# Design review: a nanobody against a teleost dynein light chain

The starting design is a 117-residue nanobody that rests its three CDR loops against a largely helical face of dynein light chain from teleost fish.

Target: MAETAESKKEEADYKRLHSFPLIRHTDMPEEMRVETMELCVTACEKFATNNESAAKMIKESMDKKFGSSWHVVIGEGFGFEVTHEVKNLLYMFFGGSLAVCVWKCS

Starting design: EVQLVESGGGLVQPGRSLTLSCAASGSDLRAYIYGWYRQAPGKQRELVAAIYLIRIEYADSVKGRFTISRDNAKNSIYLQMNSLRPEDTALYYCARHDYSRGPKFYWGQGTQVTVSS

A model of the two together, with the target as the first chain:
């Protein structure tokens, strides 16, 4: 069956929700998690084709704002397991499939 | 278990305003994407507005006329609809979107908005 123009519009509207960031897991306090999520989105939008630059921006900003040492991984389809300081981990999605993991560990 | 209950629909004249409410229970408003969708007779369901934390999206057809908001203390999401037009006539649904198990929506039963002379 061929898709109609209205069916394609519905699919596009649905995919628009994947442009929202979504925090999958965090132990951060509420204010901190929002600030960290927005920084991650800002960095990933600014460096949309360069995850290394986005990760560097996130790490530097987090070190400055919340003390060192922060670590950042950005990519698709990775698993992770890290030791982190309590209340200092955030794992989120952006763009449906891009994952950002940010944690503090001295 | 998440439950979404819409209210505030009705019959109004063109150019007037209505406020829709969605009472959410069993769900943290800050943890998920919430949105308003509508389905007009003979049309497919379409996104009207969505909110997640400080981020908001609107359908082009409602920008400048509709405003989505939330009240975390009342665990409720609102849609303020101004300058209503006959083409806004539809059944309006509140929905919650969850990435964690693939694309999944939890839907309310809807509230009818009819814009007619």
């Amino acid at each position: 069956m061929a898709e109609t123009a209205e069916s394609k519009k519905e699919e596009a509207d649905y995919k628009r929700l994947h442009s929202f960031p979504l925090i999958r897991h965090t132990d951060m306090p509420e204010e901190m998690r929002v600030e960290t999520m927005e920084l991650c989105v800002t960095a990933c939008e600014k460096f949309a084709t360069n995850n290394e630059s986005a990760a560097k921006m996130i790490k530097e900003s987090m070190d400055k704002k919340f003390g060192s040492s922060w670590h950042v991984v950005i990519g698709e389809g990775f698993g992770f397991e890290v030791t982190h300081e309590v209340k200092n981990l955030l794992y989120m999605f952006f763009g449906g499939s891009l994952a950002v993991c940010v944690w503090k560990c001295s | 278990e998440v439950q979404l209950v819409e209210s505030g629909g009705g019959l109004v004249q063109p150019g007037r305003s209505l406020t829709l409410s969605c009472a959410a229970s069993g769900s943290d408003l800050r943890a998920y994407i919430y949105g308003w969708y509508r389905q007009a007779p003979g049309k497919q369901r379409e996104l009207v507005a969505a909110i997640y934390l400080i981020r908001i999206e609107y359908a082009d057809s409602v920008k400048g006329r509709f405003t989505i908001s939330r009240d975390n203390a009342k665990n409720s999401i609102y849609l303020q609809m101004n300058s209503l037009r006959p083409e806004d006539t539809a059944l309006y649904y509140c929905a919650r979107h969850d990435y964690s198990r693939g694309p999944k929506f939890y839907w309310g039963q809807g509230t009818q908005v009819t814009v007619s002379s």

Numbering is sequential along each chain, with no antibody scheme applied. Binder I33, A50, Y52 and E57 surround target loop residue F20, while binder R55 forms salt bridges with target E38 and E45. CDR3 covers target Y14, L17 and L22. All structures and changes in binding here are computed, not measured.

## 1. Y52R

In our computational screen, Y52R in CDR2 is predicted to weaken binding. The tyrosine lies against target F20, P21, L22 and M37 and hydrogen-bonds to the I23 backbone. The mutant cannot be placed reliably, but a charged side chain probably suits this nonpolar patch poorly. The starting design stays.

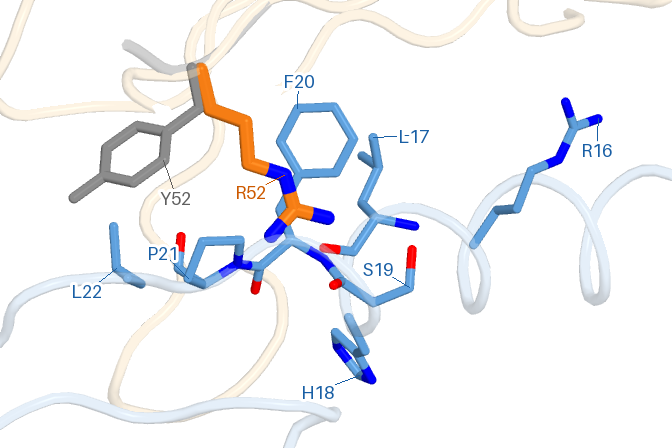
Y52R overlaid on the earlier pose near target F20, P21 and L22, with the old side chain gray, the new one orange and target residues blue. Each close-up shows one of several predicted models, with close polar atoms joined by dashes; a bond that most other predictions lack is treated as absent in the text.

## 2. H97V and Y99F

With H97V and Y99F in CDR3, predicted binding is about the same. Valine keeps little of the histidine's contact with target L17, while phenylalanine retains target L22 and adds Y14. The effects may cancel or may both be small, and neither substitution is kept.

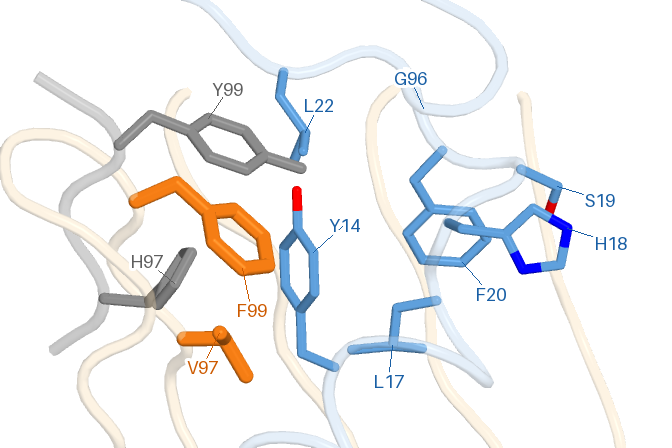
H97V and Y99F near target Y14, L17 and L22.

## 3. I51M

One would expect I51M to bind about as tightly as the starting design. Both side chains at this CDR2 position only graze target F20, so exchanging one hydrophobic residue for another seems to matter little. Isoleucine stays.

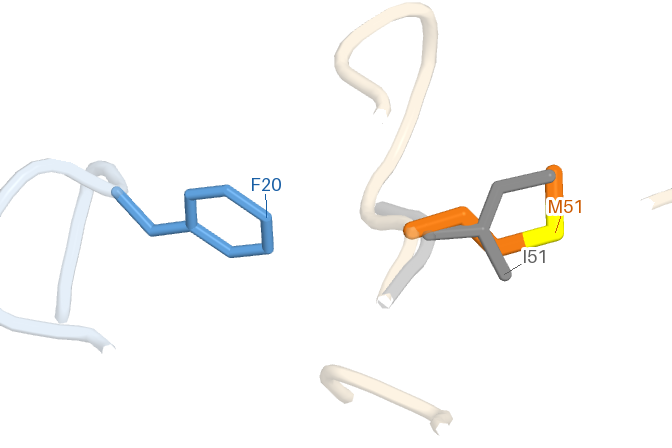
I51M beside target F20, with the old binder overlaid on the new pose.

## 4. L53I

L53I in CDR2 is predicted to leave binding essentially unchanged. Leucine meets target helix residues V34 and M37, whereas isoleucine meets M37 and E38, and some contacts rearrange elsewhere. Either isomer appears able to cover this stretch of helix, and leucine is retained.

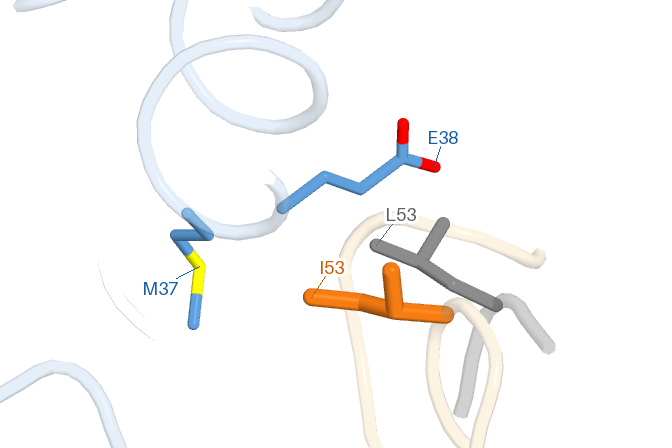
L53I beside target M37 and E38, with the old binder overlaid on the new pose.

## 5. R101D

With R101D in CDR3, the nanobody is predicted to bind better, making this the best design so far. Neither residue holds a steady target contact here. Elsewhere, binder Y32 gains a hydrogen bond to target E30, and binder I33 reaches target L17. The charge reversal may act indirectly, by changing how the loops settle.

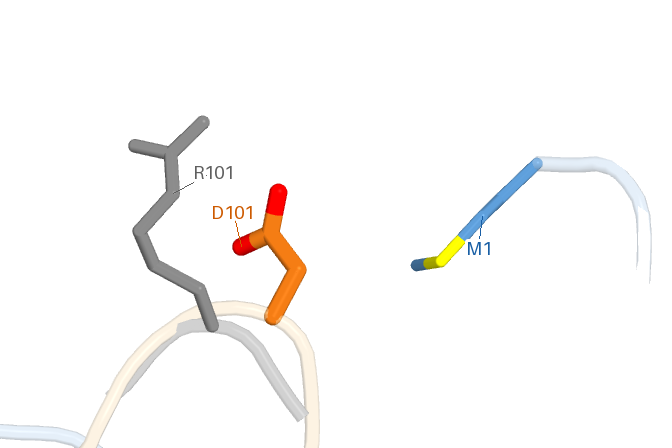
R101D and target M1, with the old binder overlaid on the new pose.

## 6. I51T

I51T is expected to bind more weakly than the best design so far and is dropped. Threonine skims target F20 just as isoleucine does, so the contacts do not explain the loss. Since methionine is tolerated, CDR2 may need a larger hydrophobic residue here for its own support.

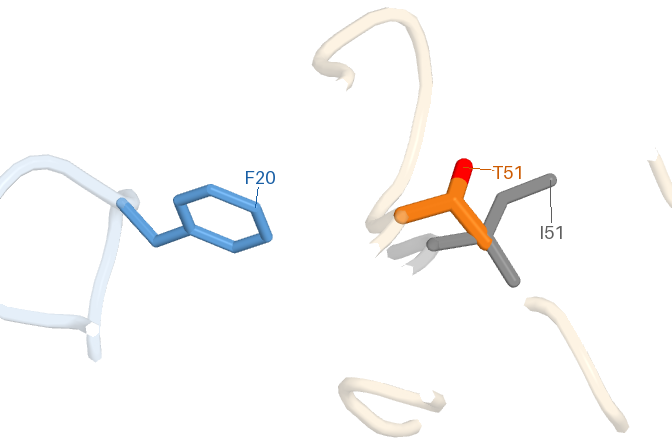
I51T beside target F20.

## 7. E57D

The screen predicts weaker binding for E57D in CDR2, so it is not kept. The shorter aspartate still meets target F20 but loses glutamate's hydrogen bond to target S19. Holding a negative charge near the nonpolar ring without that partner may be costly.

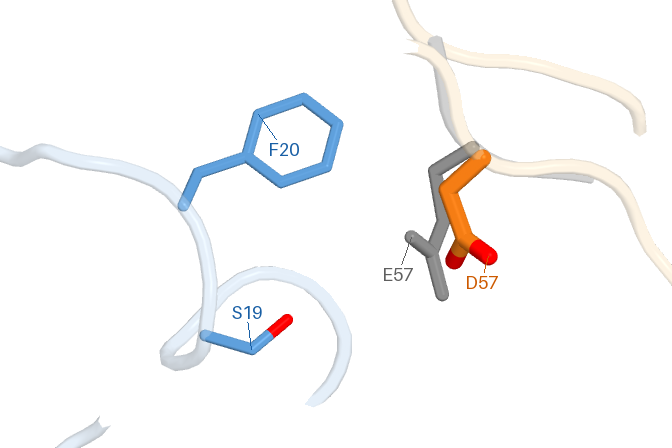
E57D beside target S19 and F20.

## 8. I54K and S100F

With I54K in CDR2 and S100F in CDR3, predicted binding improves, and both are carried forward. Neither old residue has a lasting target contact. Lysine now brings a complementary charge to the edge of target E38, and phenylalanine brushes target T26 and R33. These contacts are faint, and neither substitution can be credited alone.

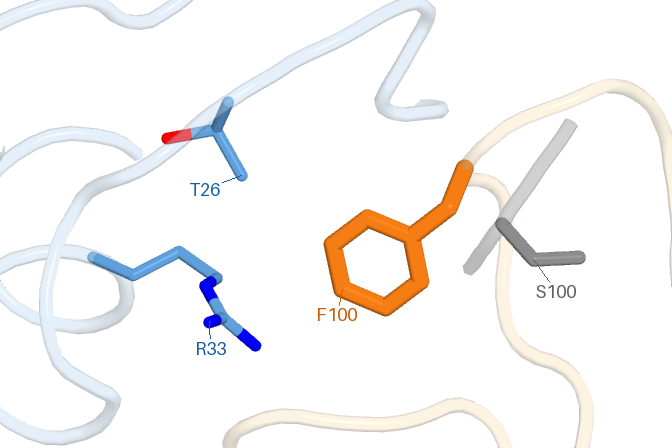
S100F near target T26 and R33.

## 9. H97I

One would expect H97I in CDR3 to bind more tightly, and it joins the best design so far. Histidine has no stable target contact by this stage, whereas isoleucine rests against target L17, a plausible hydrophobic match. The binder's framework also trades contacts with target D13 for ones with E6, K9 and E10, so the gain may not be purely local.

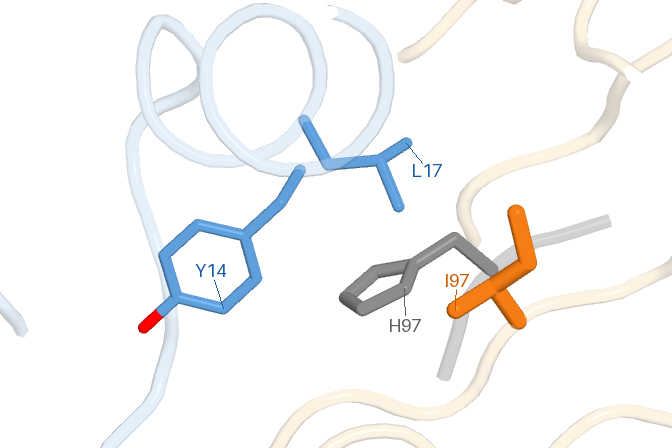
H97I near target Y14 and L17.

## 10. Y52N

Y52N is predicted to weaken binding greatly and is rejected. Asparagine keeps target F20 and hydrogen-bonds to the P21 backbone, but gives up the ring's packing against P21 and M37. CDR1 contacts also rearrange. Together with Y52R, this suggests that the patch needs a broad, uncharged surface.

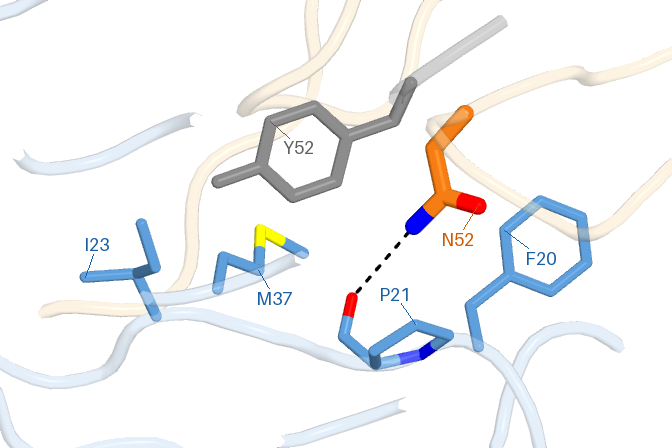
Y52N among target F20, P21, I23 and M37.

## 11. E57Q

With E57Q in place, modelled binding improves, and the substitution is kept. Glutamine preserves the contact with target F20 and the hydrogen bond to S19, and adds R16. In CDR3, F100 settles against target T26 and R33, and D101 forms a backbone-to-backbone hydrogen bond with target I23. Removing the charge beside target F20 plausibly helps.

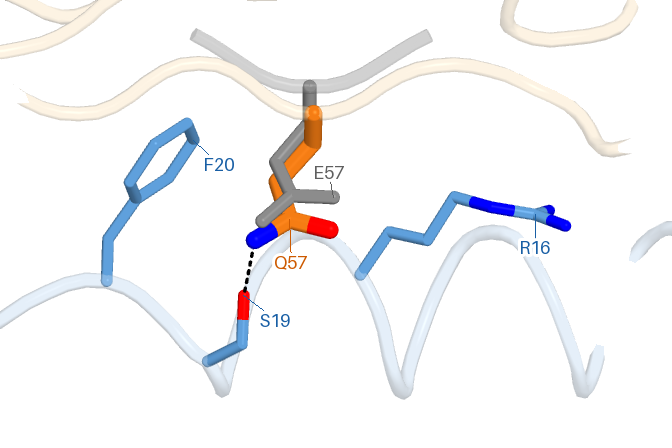
E57Q beside target R16, S19 and F20.

## 12. Y32L

Y32L in CDR1 is expected to bind far more weakly and is discarded. Leucine cannot make tyrosine's hydrogen bond to target E30 and meets target I23 instead. The pose shifts, separating binder R30 from target V34 and binder L47 from target D13. The tyrosine may therefore help orient the whole nanobody.

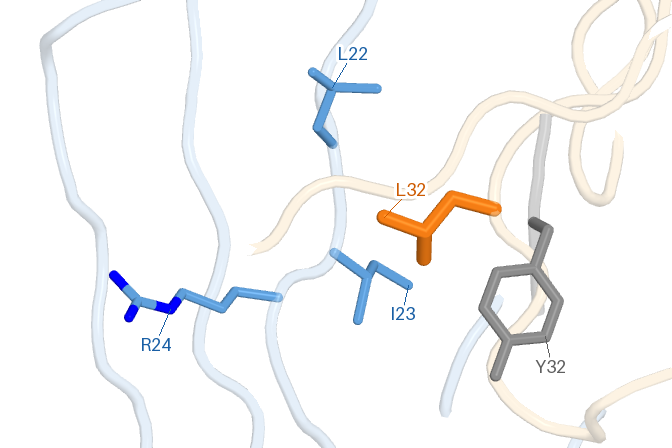
Y32L near target L22, I23 and R24, with the old binder overlaid on the new pose.

## 13. K54H and R55M

In the screen, K54H with R55M in CDR2 is predicted to weaken binding. Where lysine leans on target E38, histidine hydrogen-bonds to E38 and E45 and touches V41. Methionine keeps target F20 and P21 and adds V41, but loses arginine's F94 contact and E45 salt bridge. Less positive charge beside this acidic helix is a likely cause, though the substitutions are not tested separately. Neither is kept.

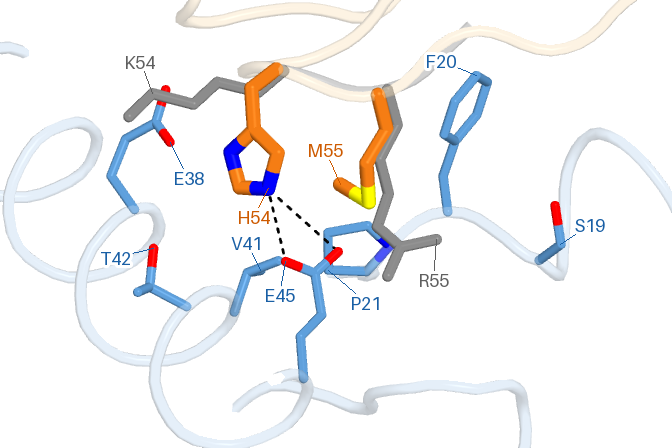
K54H and R55M near target F20, P21, E38, V41 and E45.

## 14. Y99V and D101Y

With Y99V and D101Y in CDR3, predicted binding is far worse, and both are dropped. Valine trades tyrosine's contacts with target L17, H18 and L22 for packing and a backbone hydrogen bond at I23. Binder Y101 keeps its backbone bond to target I23 and lies against L22, R24 and F93, but cannot form aspartate's salt bridge with R24. Either loss could be responsible.

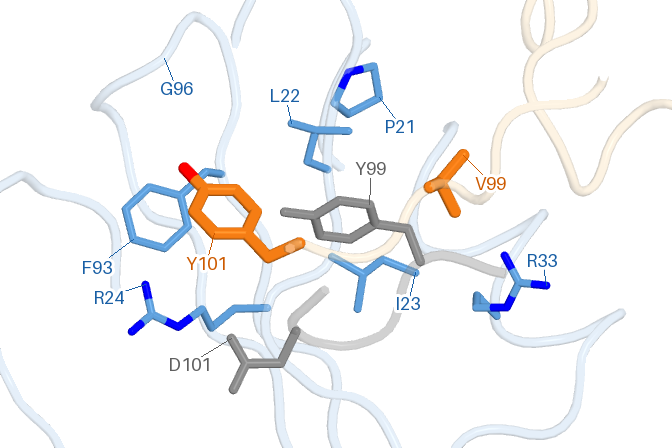
Y99V and D101Y near target L22, I23, R24 and F93.

## 15. Y99L and F100Y

One would expect Y99L with F100Y to bind more weakly, so the best design so far stands. Leucine still covers target L17, H18 and L22 but lacks the hydrogen bond to H18. Binder Y100 retains target I23 while losing T26 and R33, and binder D101 loses its backbone bond. CDR3 appears less well seated, through either substitution or both.

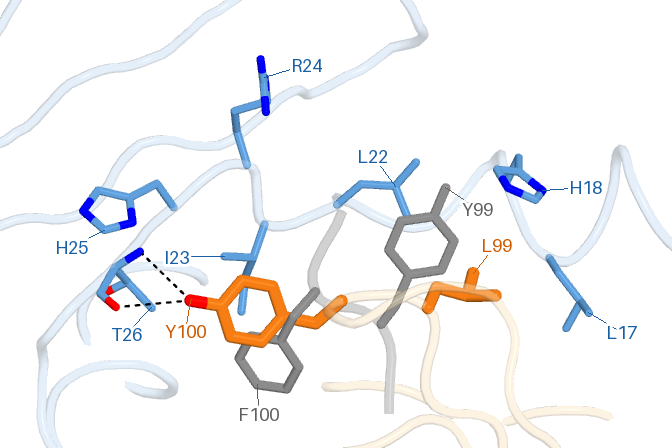
Y99L and F100Y near target L17, H18, L22, I23 and T26.

## 16. I56M

I56M in CDR2 is predicted to weaken binding and is set aside. Both residues make only glancing contact with target F20, which explains little. The effect may be indirect: binder F100 loses target R33, and binder D101 loses its backbone bond to target I23 and its packing against R24.

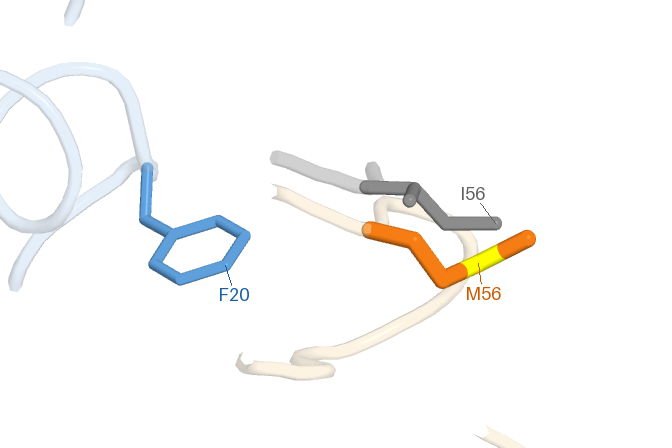
I56M beside target F20.

## 17. Q57T

With Q57T, modelled binding is about the same, and glutamine stays. Threonine keeps target F20 but loses the R16 contact and the S19 hydrogen bond. That bond therefore looks dispensable for a neutral residue, suggesting that charge matters more than reach at this position.

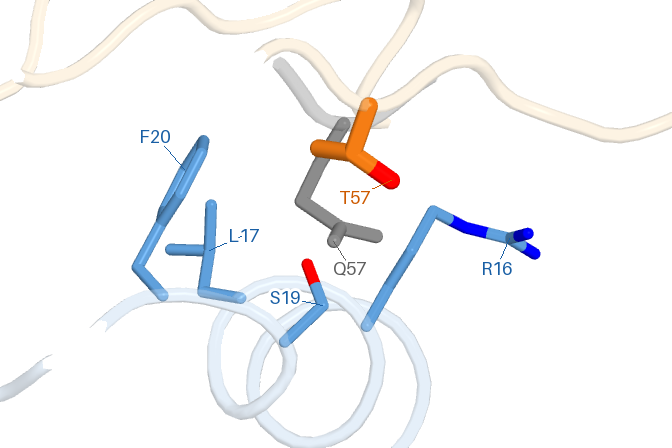
Q57T near target R16, S19 and F20.

## 18. Y99H

Y99H is expected to bind far more weakly and is not adopted. Histidine keeps target L22 and gains packing and a hydrogen bond at I23, but leaves L17 and H18. Binder D101 also loses its backbone bond to target I23. The smaller, more polar ring probably spans the gap between the target's helix and strand less well.

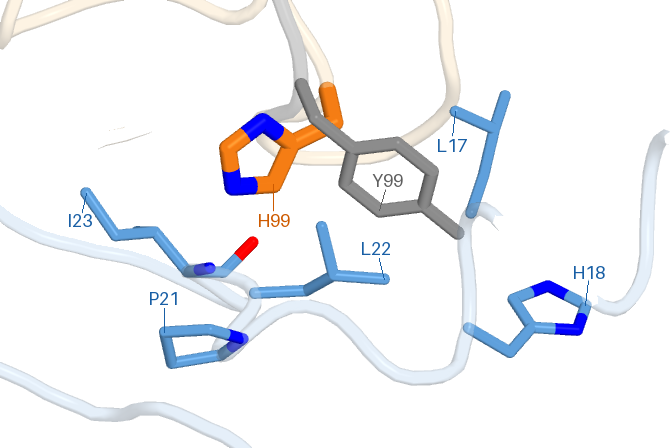
Y99H among target L17, H18, L22 and I23.

## The final design

The best design overall is mutant 11, which carries I54K, E57Q, H97I, S100F and R101D. It is predicted to bind far better than the starting design, and its interface is modelled with confidence.

Final design: EVQLVESGGGLVQPGRSLTLSCAASGSDLRAYIYGWYRQAPGKQRELVAAIYLKRIQYADSVKGRFTISRDNAKNSIYLQMNSLRPEDTALYYCARIDYFDGPKFYWGQGTQVTVSS

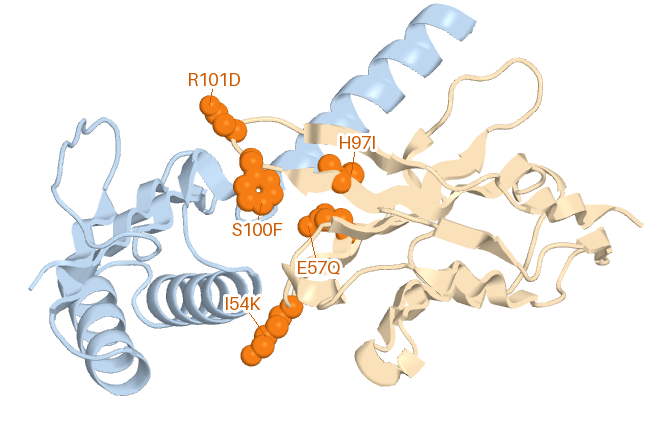
The final complex, with the target pale blue, the binder pale orange and side chains that differ from the start as orange spheres.

## What this target wants from a binder

The predictions favor a nonpolar cover over target F20 and M37, built from binder I33, A50, Y52 and L53. Tyrosine is preferred at binder position 52, leucine or isoleucine serves at 53, and a neutral polar residue suits 57. In CDR3, they favor isoleucine over histidine at 97 and a large aromatic residue at 99, against target L17, H18 and L22.

Around this core, the models favor complementary polar groups: binder Y32 hydrogen-bonded to target E30, binder K54 and R55 beside target E38 and E45, and binder D101 paired with target R24. Binder F100 covers target I23, T26 and R33, although the evidence for positions 54, 55 and 100 comes only from paired substitutions.

The predictions argue most strongly against asparagine at binder position 52, leucine at 32, histidine at 99, and Y99V combined with D101Y. They also disfavor arginine at 52, an acid at 57, and removing both positive charges at 54 and 55. Binder I51 and I56 deserve care too, since substitutions there can weaken predicted binding even though they hardly meet the target.